The target was a polynucleotide kinase (PNKP) phosphatase domain-containing protein from Alphaproteobacteria.

Target sequence: MNEELYSQMRKKMFVVFDLDGTLALTAHRAHFLDRPSKEKDWRGFYAACDKDEPCHPIIRTLLALDATGAEIEIWSGRSDEVKDKTVAWLGEHGLSHITIRTRREGDHRPDTVLKTEWLDEGRKPALVFEDRASVVAMWRARGIVCCQVAPGDF

Starting minibinder: GGGDEAEIERLKEAYFQAYKDGDEEAQKKIIEAFIKLMEKMIARVKDPAKKKDLEDLLQQTKKAYAEKDYEEAFNFIQVMIIILRQN

Predicted structure:
């Protein structure tokens, strides 16, 4: 029997989760961006991230996949200027062990550009969880299975 | 064609600069030019399924444009470009 074939069949599934609007609920800070482009307060938007409510169903899904041996990363367009707050929030919700990738401070390129670049640099995920329609469309255009999260609108 | 690719890169760089400057009027005009370019390129697509997917994305682009969400319009444009580059 071919040992290489069996090893290939047992490879860990690589799963990527978005953060904002997927694992972390952001409605409370949307007002910082509900303005004309020049008046948008991105710094205020990012700075309020420590107050995000967790999206429990999606966090539980991540943790269930983790428990089955999936390799999981978080790929977020959130600025690393609030990296310490982000790491603390992840720890608060049981996610401190999950590798996270974030936008570099000063990189203002849209999410589809950033995430395409990250995809091109490395390993192709088998499954992605996203909320934003344009980013979901980007993953699907690249042939990646993407589950669109629909957080509750209140 | 090769001319379309050069125009895509030109408009992309112009958008990044307009976004960085907070120049909403420039963002608007660049998105308008991108929409015209996408319409031109989509018109030449022969595969009906591919053309339908692109037309759906174009409508989402136009909706975002009408709402003055130029970043989301730009994002959908980037998706259309990905699809247009596929054989």
């Amino acid at each position: 029997m071919n040992e290489e074939l069996y090893s290939q069949m047992r490879k860990k599934m690589f799963v990527v989760f978005d953060l904002d609007g997927t694992l972390a609920l952001t409605a409370h800070r949307a007002h910082f961006l509900d303005r004309p482009s020049k008046e948008k307060d991105w710094r205020g938007f990012y700075a309020a991230c420590d107050k995000d409510e967790p999206c429990h169903p999606i966090i539980r899904t991540l943790l269930a996949l983790d428990a089955t041996g999936a390799e999981i990363e978080i790929w977020s367009g959130r600025s690393d200027e609030v990296k310490d707050k982000t790491v603390a929030w992840l720890g608060e919700h049981g996610l401190s062990h999950i590798t996270i990738r974030t936008r570099r401070e000063g990189d203002h390129r849209p999410d589809t550009v950033l995430k395409t670049e990250w995809l091109d640099e490395g390993r192709k995920p088998a499954l992605v969880f996203e909320d934003r329609a344009s980013v979901v469309a980007m993953w699907r255009a690249r042939g990646i299975v993407c589950c669109q999260v629909a957080p509750g609108d209140f | 064609g090769g001319g379309d690719e050069a125009e895509i890169e030109r408009l992309k760089e112009a958008y990044f600069q307009a976004y960085k400057d907070g120049d909403e009027e420039a963002q608007k005009k660049i998105i308008e030019a991108f929409i015209k370019l996408m319409e031109k390129m989509i018109a030449r697509v022969k595969d009906p399924a591919k053309k339908k997917d692109l037309e759906d994305l174009l409508q989402q682009t136009k909706k975002a444009y009408a709402e003055k969400d130029y970043e989301e319009a730009f994002n959908f444009i980037q998706v259309m470009i990905i699809i247009l580059r596929q054989n």

Every structure and outcome here reflects how a prediction saw the interface, and none was measured at the bench.

The first step put proline in place of Glu72, in the binder's fourth helix, and the design was predicted to bind far worse. The glutamate had formed a salt bridge with target Arg132 and a hydrogen bond to target Ser134. Proline could supply neither and tends to distort helices, so either effect might explain why the binder no longer had a reliable position on the target.

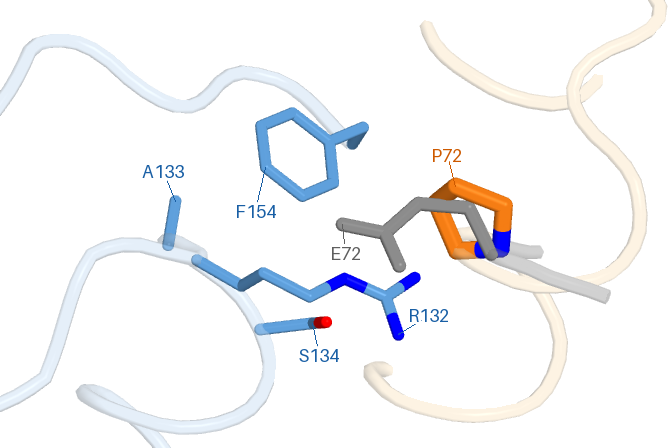
Proline (orange) in place of binder Glu72 (gray), with target Arg132, Ala133, Ser134 and Phe154 in blue. Throughout, dashed lines are the polar contacts of just the one model drawn; the description keeps to bonds found in a majority of the models.

Serine in place of Gly1, at the binder's N-terminus, was predicted to be harmless but no help. Neither residue made lasting contact with the target, and the starting design remained the running best.

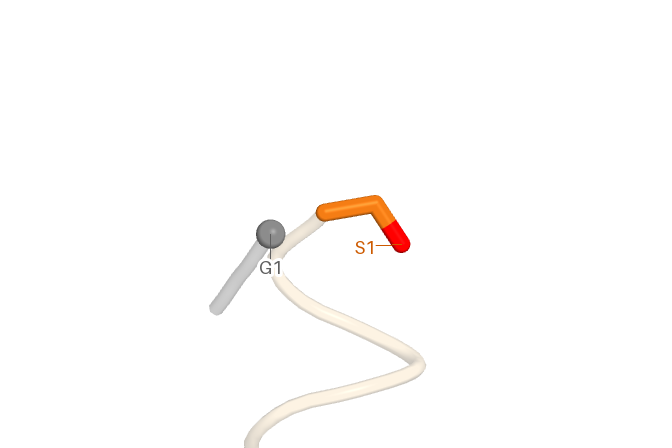
Serine in place of binder Gly1, with no target residue near enough to draw.

Next came lysine in place of Tyr15, lysine in place of Glu72 and leucine in place of Ile83, together expected to hurt badly. Binder Tyr15, in the first helix, had only grazed target Pro110, while Ile83, in the fourth, had rested on target Ala141. The variant could not be placed with confidence. Reversing the charge opposite target Arg132 was the obvious suspect, though this step did not isolate it.

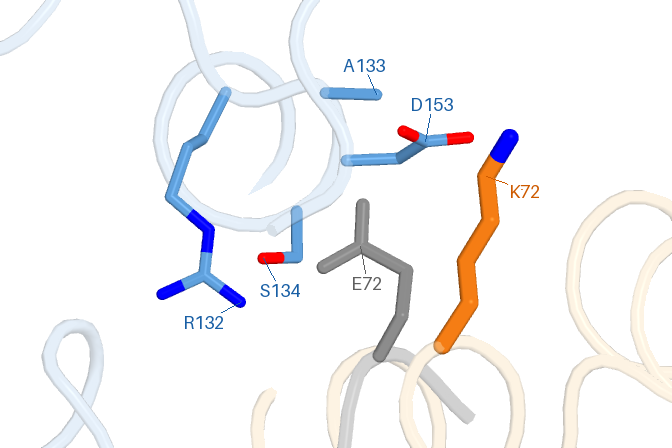
Lysine in place of binder Glu72, near target Arg132, Ser134 and Asp153.

With aspartate in place of Gln60, in the binder's third helix, predicted binding was about the same. Neither side chain engaged the target steadily. Elsewhere, binder Glu24 lost its contact with target Ser37 at no apparent cost, suggesting that this contact mattered little. The replacement was not kept.

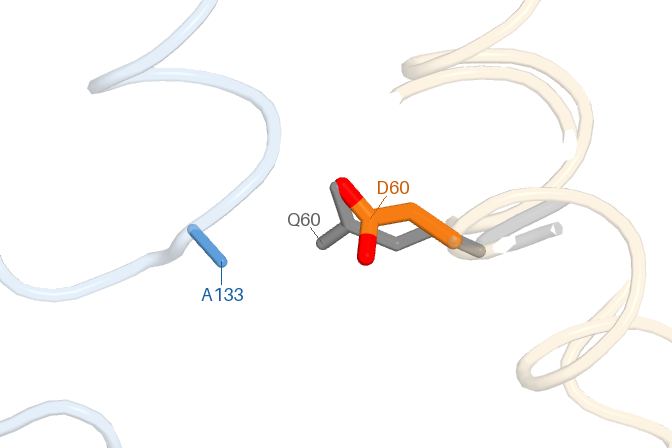
Aspartate in place of binder Gln60, with target Ala133.

Aspartate in place of Glu72, glycine in place of Asn75 and glutamate in place of Gln86 gave a poorer predicted binder. The aspartate preserved the bonds to target Arg132 and Ser134. Binder Asn75, a turn further along the helix, had hydrogen-bonded to target Thr112 and nestled against it and Ser134, which glycine scarcely reached. In the binder's tail, Glu86 lost the glutamine's hydrogen bond to the backbone of target Ala141, and Ile83 also came away from that alanine.

Binder Asp69 gained a salt bridge to target Arg132 and binder Tyr15 settled on target Pro110, but binder Glu71 ended up near the like charge of target Asp111. The lost hydrogen bonds plausibly outweighed the gains, although no one replacement could be blamed.

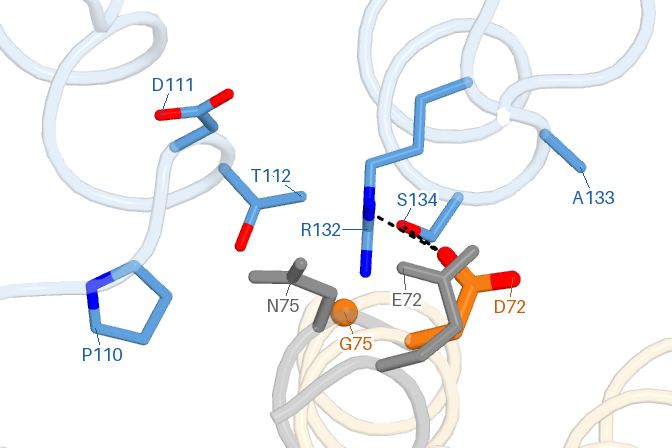
Aspartate and glycine in place of binder Glu72 and Asn75, near target Asp111, Thr112, Arg132 and Ser134.

Another step combined asparagine in place of Phe16, glutamate in place of Leu57 and arginine in place of Glu71, and was predicted to be harmful. From the binder's first helix, Phe16 had covered target Arg109, Pro110 and Val113, whereas the small, polar asparagine only skimmed that region. Binder position 57, in the third helix, brushed target Ala137 either way. Binder Arg71, in the fourth, stayed against Pro110 and added hydrogen bonds to the backbone of target His108 and Arg109, but brought its positive charge close to target Arg103. That repulsion or the missing ring could have been responsible, and new contacts elsewhere, including binder Tyr19 against target Trp42, did not compensate.

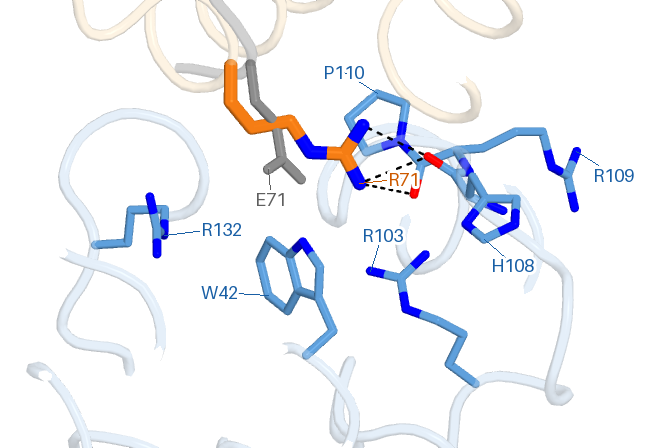
Arginine in place of binder Glu71, among target Arg103, His108, Arg109 and Pro110.

Alanine in place of Phe76, in the binder's fourth helix, was expected to hurt a great deal. The ring had lain across target Ala133 and Ser134, and without it no dependable bound arrangement emerged. Such small residues leave a shallow surface, which a broad ring could probably cover much better than a methyl group.

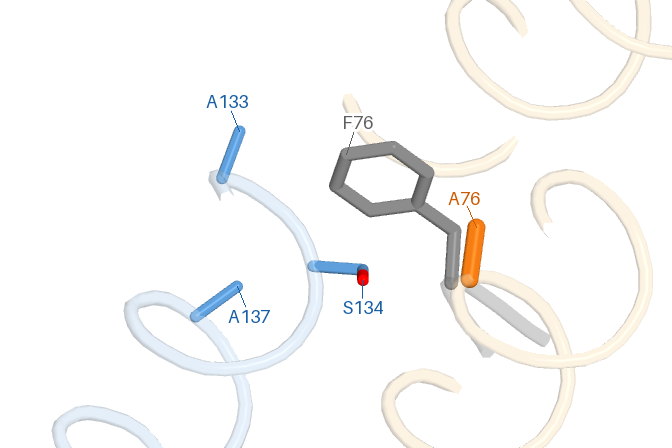
Alanine in place of binder Phe76, facing target Ala133, Ser134 and Ala137.

A variant with glutamine in place of Glu24, valine in place of Phe76 and alanine in place of Ile83 was predicted to bind much worse. The original residues had met target Ser37, the Ala133 and Ser134 patch, and Ala141, respectively; the new complex was too uncertain to read. Given the preceding step, losing the ring may have been enough.

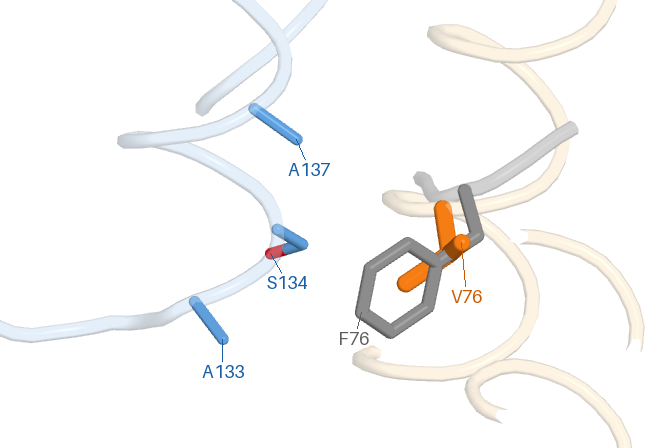
Valine in place of binder Phe76, facing target Ala133, Ser134 and Ala137.

Phenylalanine in place of Tyr19, aspartate in place of Glu72 and glutamine in place of Ile82 were together predicted to be harmful. Binder Phe19, in the first helix, still leaned on target His108, and Asp72 again kept the glutamate's partners. The clearest change was at binder position 82, in the fourth helix, which traded packing against target Arg142 for a hydrogen bond to target Thr116. That may have been a poor exchange, though a cost from either conservative replacement could not be excluded.

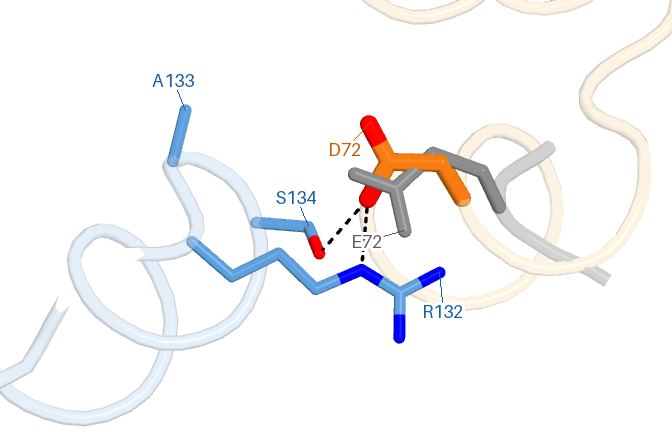
Aspartate in place of binder Glu72, beside target Arg132, Ala133 and Ser134.

Isoleucine in place of Val79, in the fourth helix, made a far poorer predicted binder. The valine had fitted against target Ala137 and Met138, and with a single extra carbon the binder had no convincing placement. The likely reading was that the two helices met too closely here to admit more bulk.

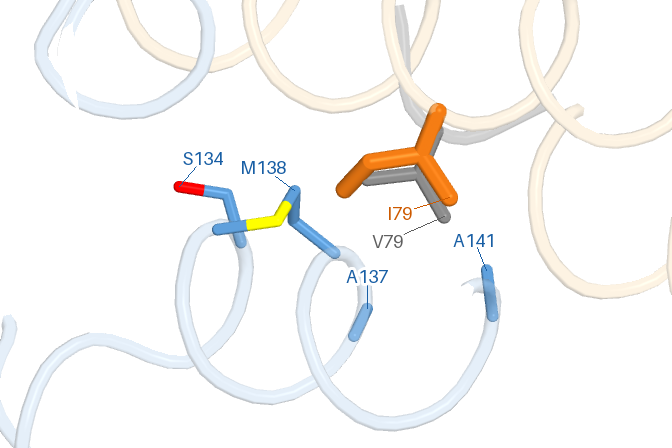
Isoleucine in place of binder Val79, opposite target Ser134, Ala137, Met138 and Ala141.

The next step put serine in place of Gly1, phenylalanine in place of Tyr15 and glutamine in place of Tyr19. This design was predicted to bind far better and became the running best. Binder Ser1 had no steady partner, and Phe15 grazed target Pro110 as the tyrosine had. Binder Gln19 lay against Pro110, whereas Tyr19 had lain against target His108.

The binder's fourth helix also gained contacts: Phe74 reached target Val113, Asn75 added a hydrogen bond to the backbone of target Thr112, and Gln78 packed against that threonine. Perhaps trimming the first helix's side chains let the fourth seat more closely. Since Ser1 alone had made no difference, positions 15 and 19 were the likelier causes, but they were not separated. All three replacements were carried forward.

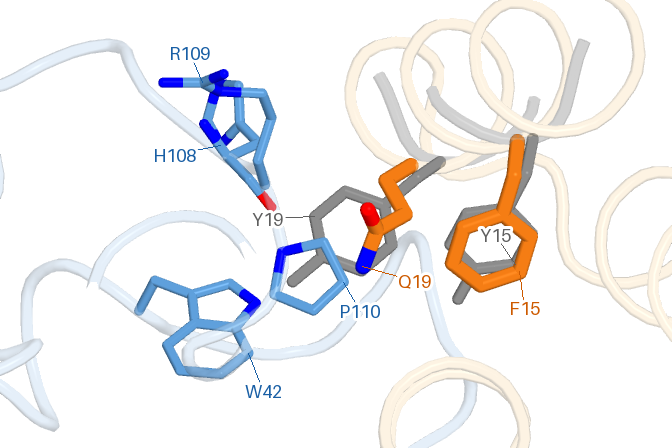
Glutamine and phenylalanine in place of binder Tyr19 and Tyr15, near target Trp42, His108, Arg109 and Pro110.

On that background, tryptophan in place of Ile82 was predicted to be very harmful. The isoleucine had touched target Ala141 and Arg142, and the indole kept only the arginine. The contacts just gained by binder Phe74, Asn75 and Gln78 disappeared, while binder Asp69 paired with target Arg132 and Glu72 engaged target Ser134 more fully. This pattern suggested that the bulky ring had tipped the helix away from target Thr112 and Val113.

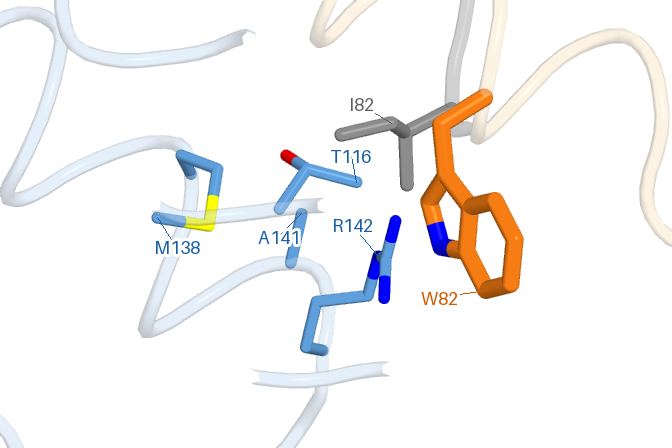
Tryptophan in place of binder Ile82, near target Thr116, Met138, Ala141 and Arg142.

With leucine in place of Phe76, the design was predicted to bind far worse. The ring's packing on target Ala133 and Ser134 gave way to an ill-defined complex. Leucine is sizeable and nonpolar, so hydrophobicity alone seemed insufficient, and flatness probably mattered.

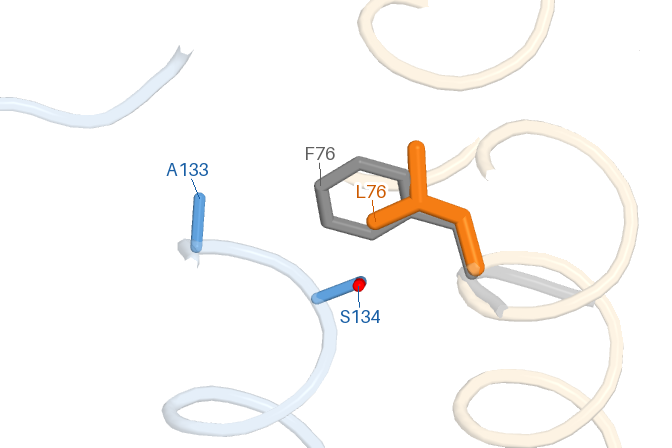
Leucine in place of binder Phe76, beside target Ala133 and Ser134.

Arginine in place of Phe76 was expected to hurt severely as well. No trustworthy pose remained to inspect, but a flexible, charged side chain was presumably a poor substitute for a rigid aromatic face over target Ala133 and Ser134.

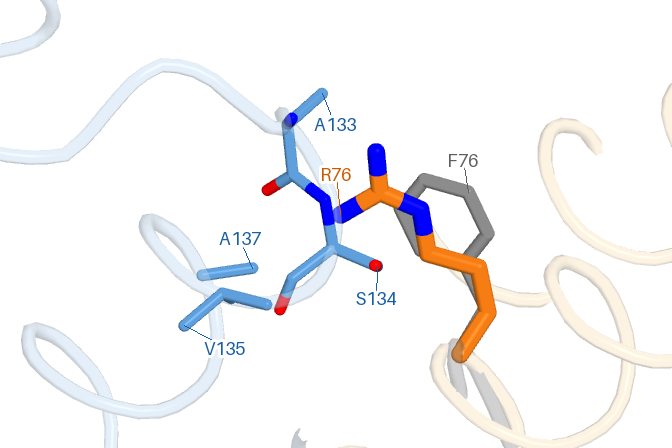
Arginine in place of binder Phe76, laid onto the earlier design's pose, with target Ala133, Ser134, Val135 and Ala137.

Tyrosine in place of Gln78, in the fourth helix, gave a better predicted binder and became the running best. Where the glutamine had touched only target Thr112, the tyrosine spread across target Thr112, Val113 and Thr116. All of these present methyl groups, and the ring likely helped by covering that partly nonpolar surface.

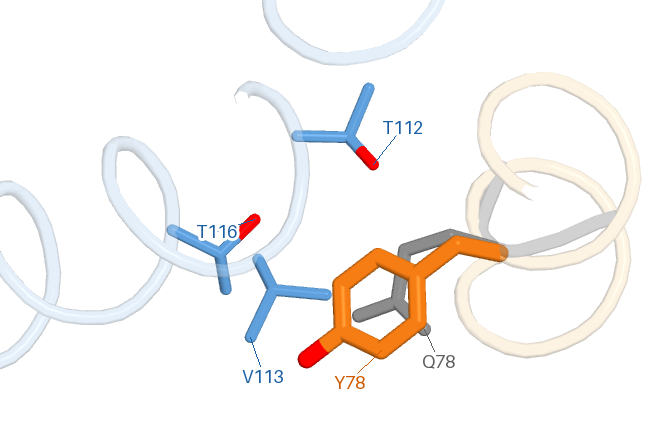
Tyrosine in place of binder Gln78, with target Thr112, Val113 and Thr116.

Lysine in place of Gln19, leucine in place of Phe76 and glutamate in place of Ile82 were jointly predicted to be very harmful. Binder position 19 shifted from target Pro110 back to His108, while binder Phe15 closed onto Pro110. Binder Leu76 kept target Ser134 but lost Ala133, and Glu82 exchanged packing on target Arg142 for a salt bridge with it. The leucine, already costly alone, could have accounted for the decline, and the new ion pair did not rescue the design.

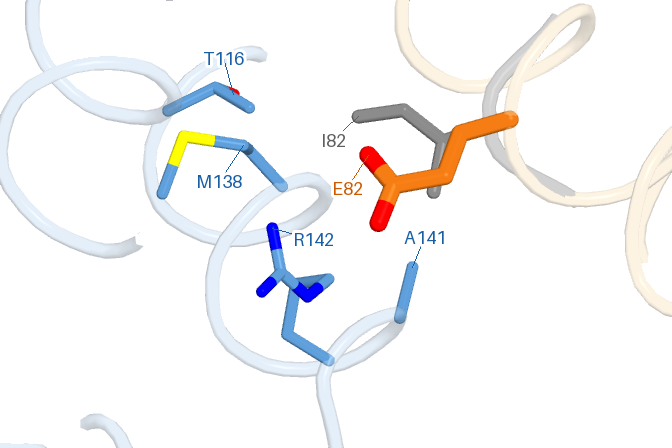
Glutamate in place of binder Ile82, near target Thr116, Met138, Ala141 and Arg142.

Tyrosine in place of Phe76 left predicted binding essentially unchanged, so the phenylalanine stayed. The tyrosine rested on target Ser134 without the contact to Ala133, much as leucine had in the preceding step. Contacts alone therefore did not explain why it was tolerated; keeping an aromatic ring was the likelier reason.

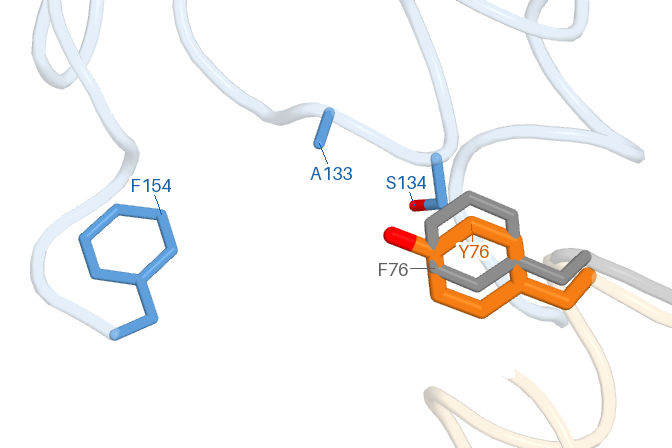
Tyrosine in place of binder Phe76, with target Ala133, Ser134 and Phe154.

The best design of the series carried Ser1, Phe15, Gln19 and Tyr78. It was predicted to bind far better than the start, with a confidently modelled interface.

Final sequence: SGGDEAEIERLKEAFFQAQKDGDEEAQKKIIEAFIKLMEKMIARVKDPAKKKDLEDLLQQTKKAYAEKDYEEAFNFIYVMIIILRQN

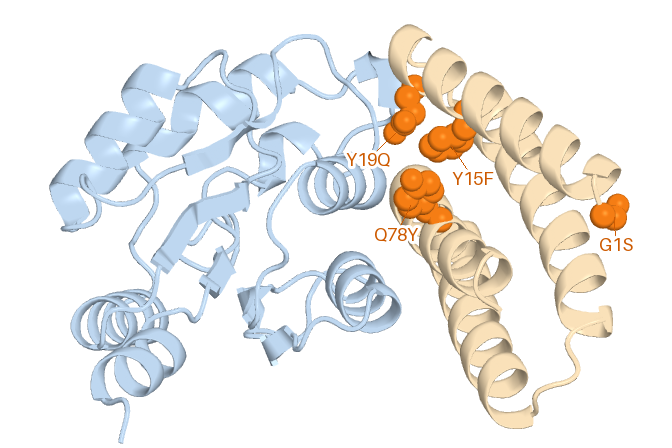
The final complex, with the target pale blue, the binder pale orange and the side chains that differ from the start as orange spheres.

Overall, the predictions favored a binder whose fourth helix lay closely along the target. The firmest evidence, from single replacements, supported an aromatic ring at binder position 76 over target Ser134, a compact valine at 79 against target Ala137 and Met138, tyrosine at 78 across target Thr112, Val113 and Thr116, and a moderately sized hydrophobe such as isoleucine at 82 beside target Arg142. Less directly, they favored glutamate at binder position 72 for target Arg132 and Ser134, and asparagine at 75 for target Thr112. On the binder's first helix, the preferred combination around target Pro110 was Phe15, Phe16 and Gln19.

They argued against nonaromatic residues at binder position 76, extra bulk at 79 or 82, and proline or, probably, a positive charge at 72. Added salt bridges and hydrogen bonds did not improve predicted binding in the variants that also gave up close packing.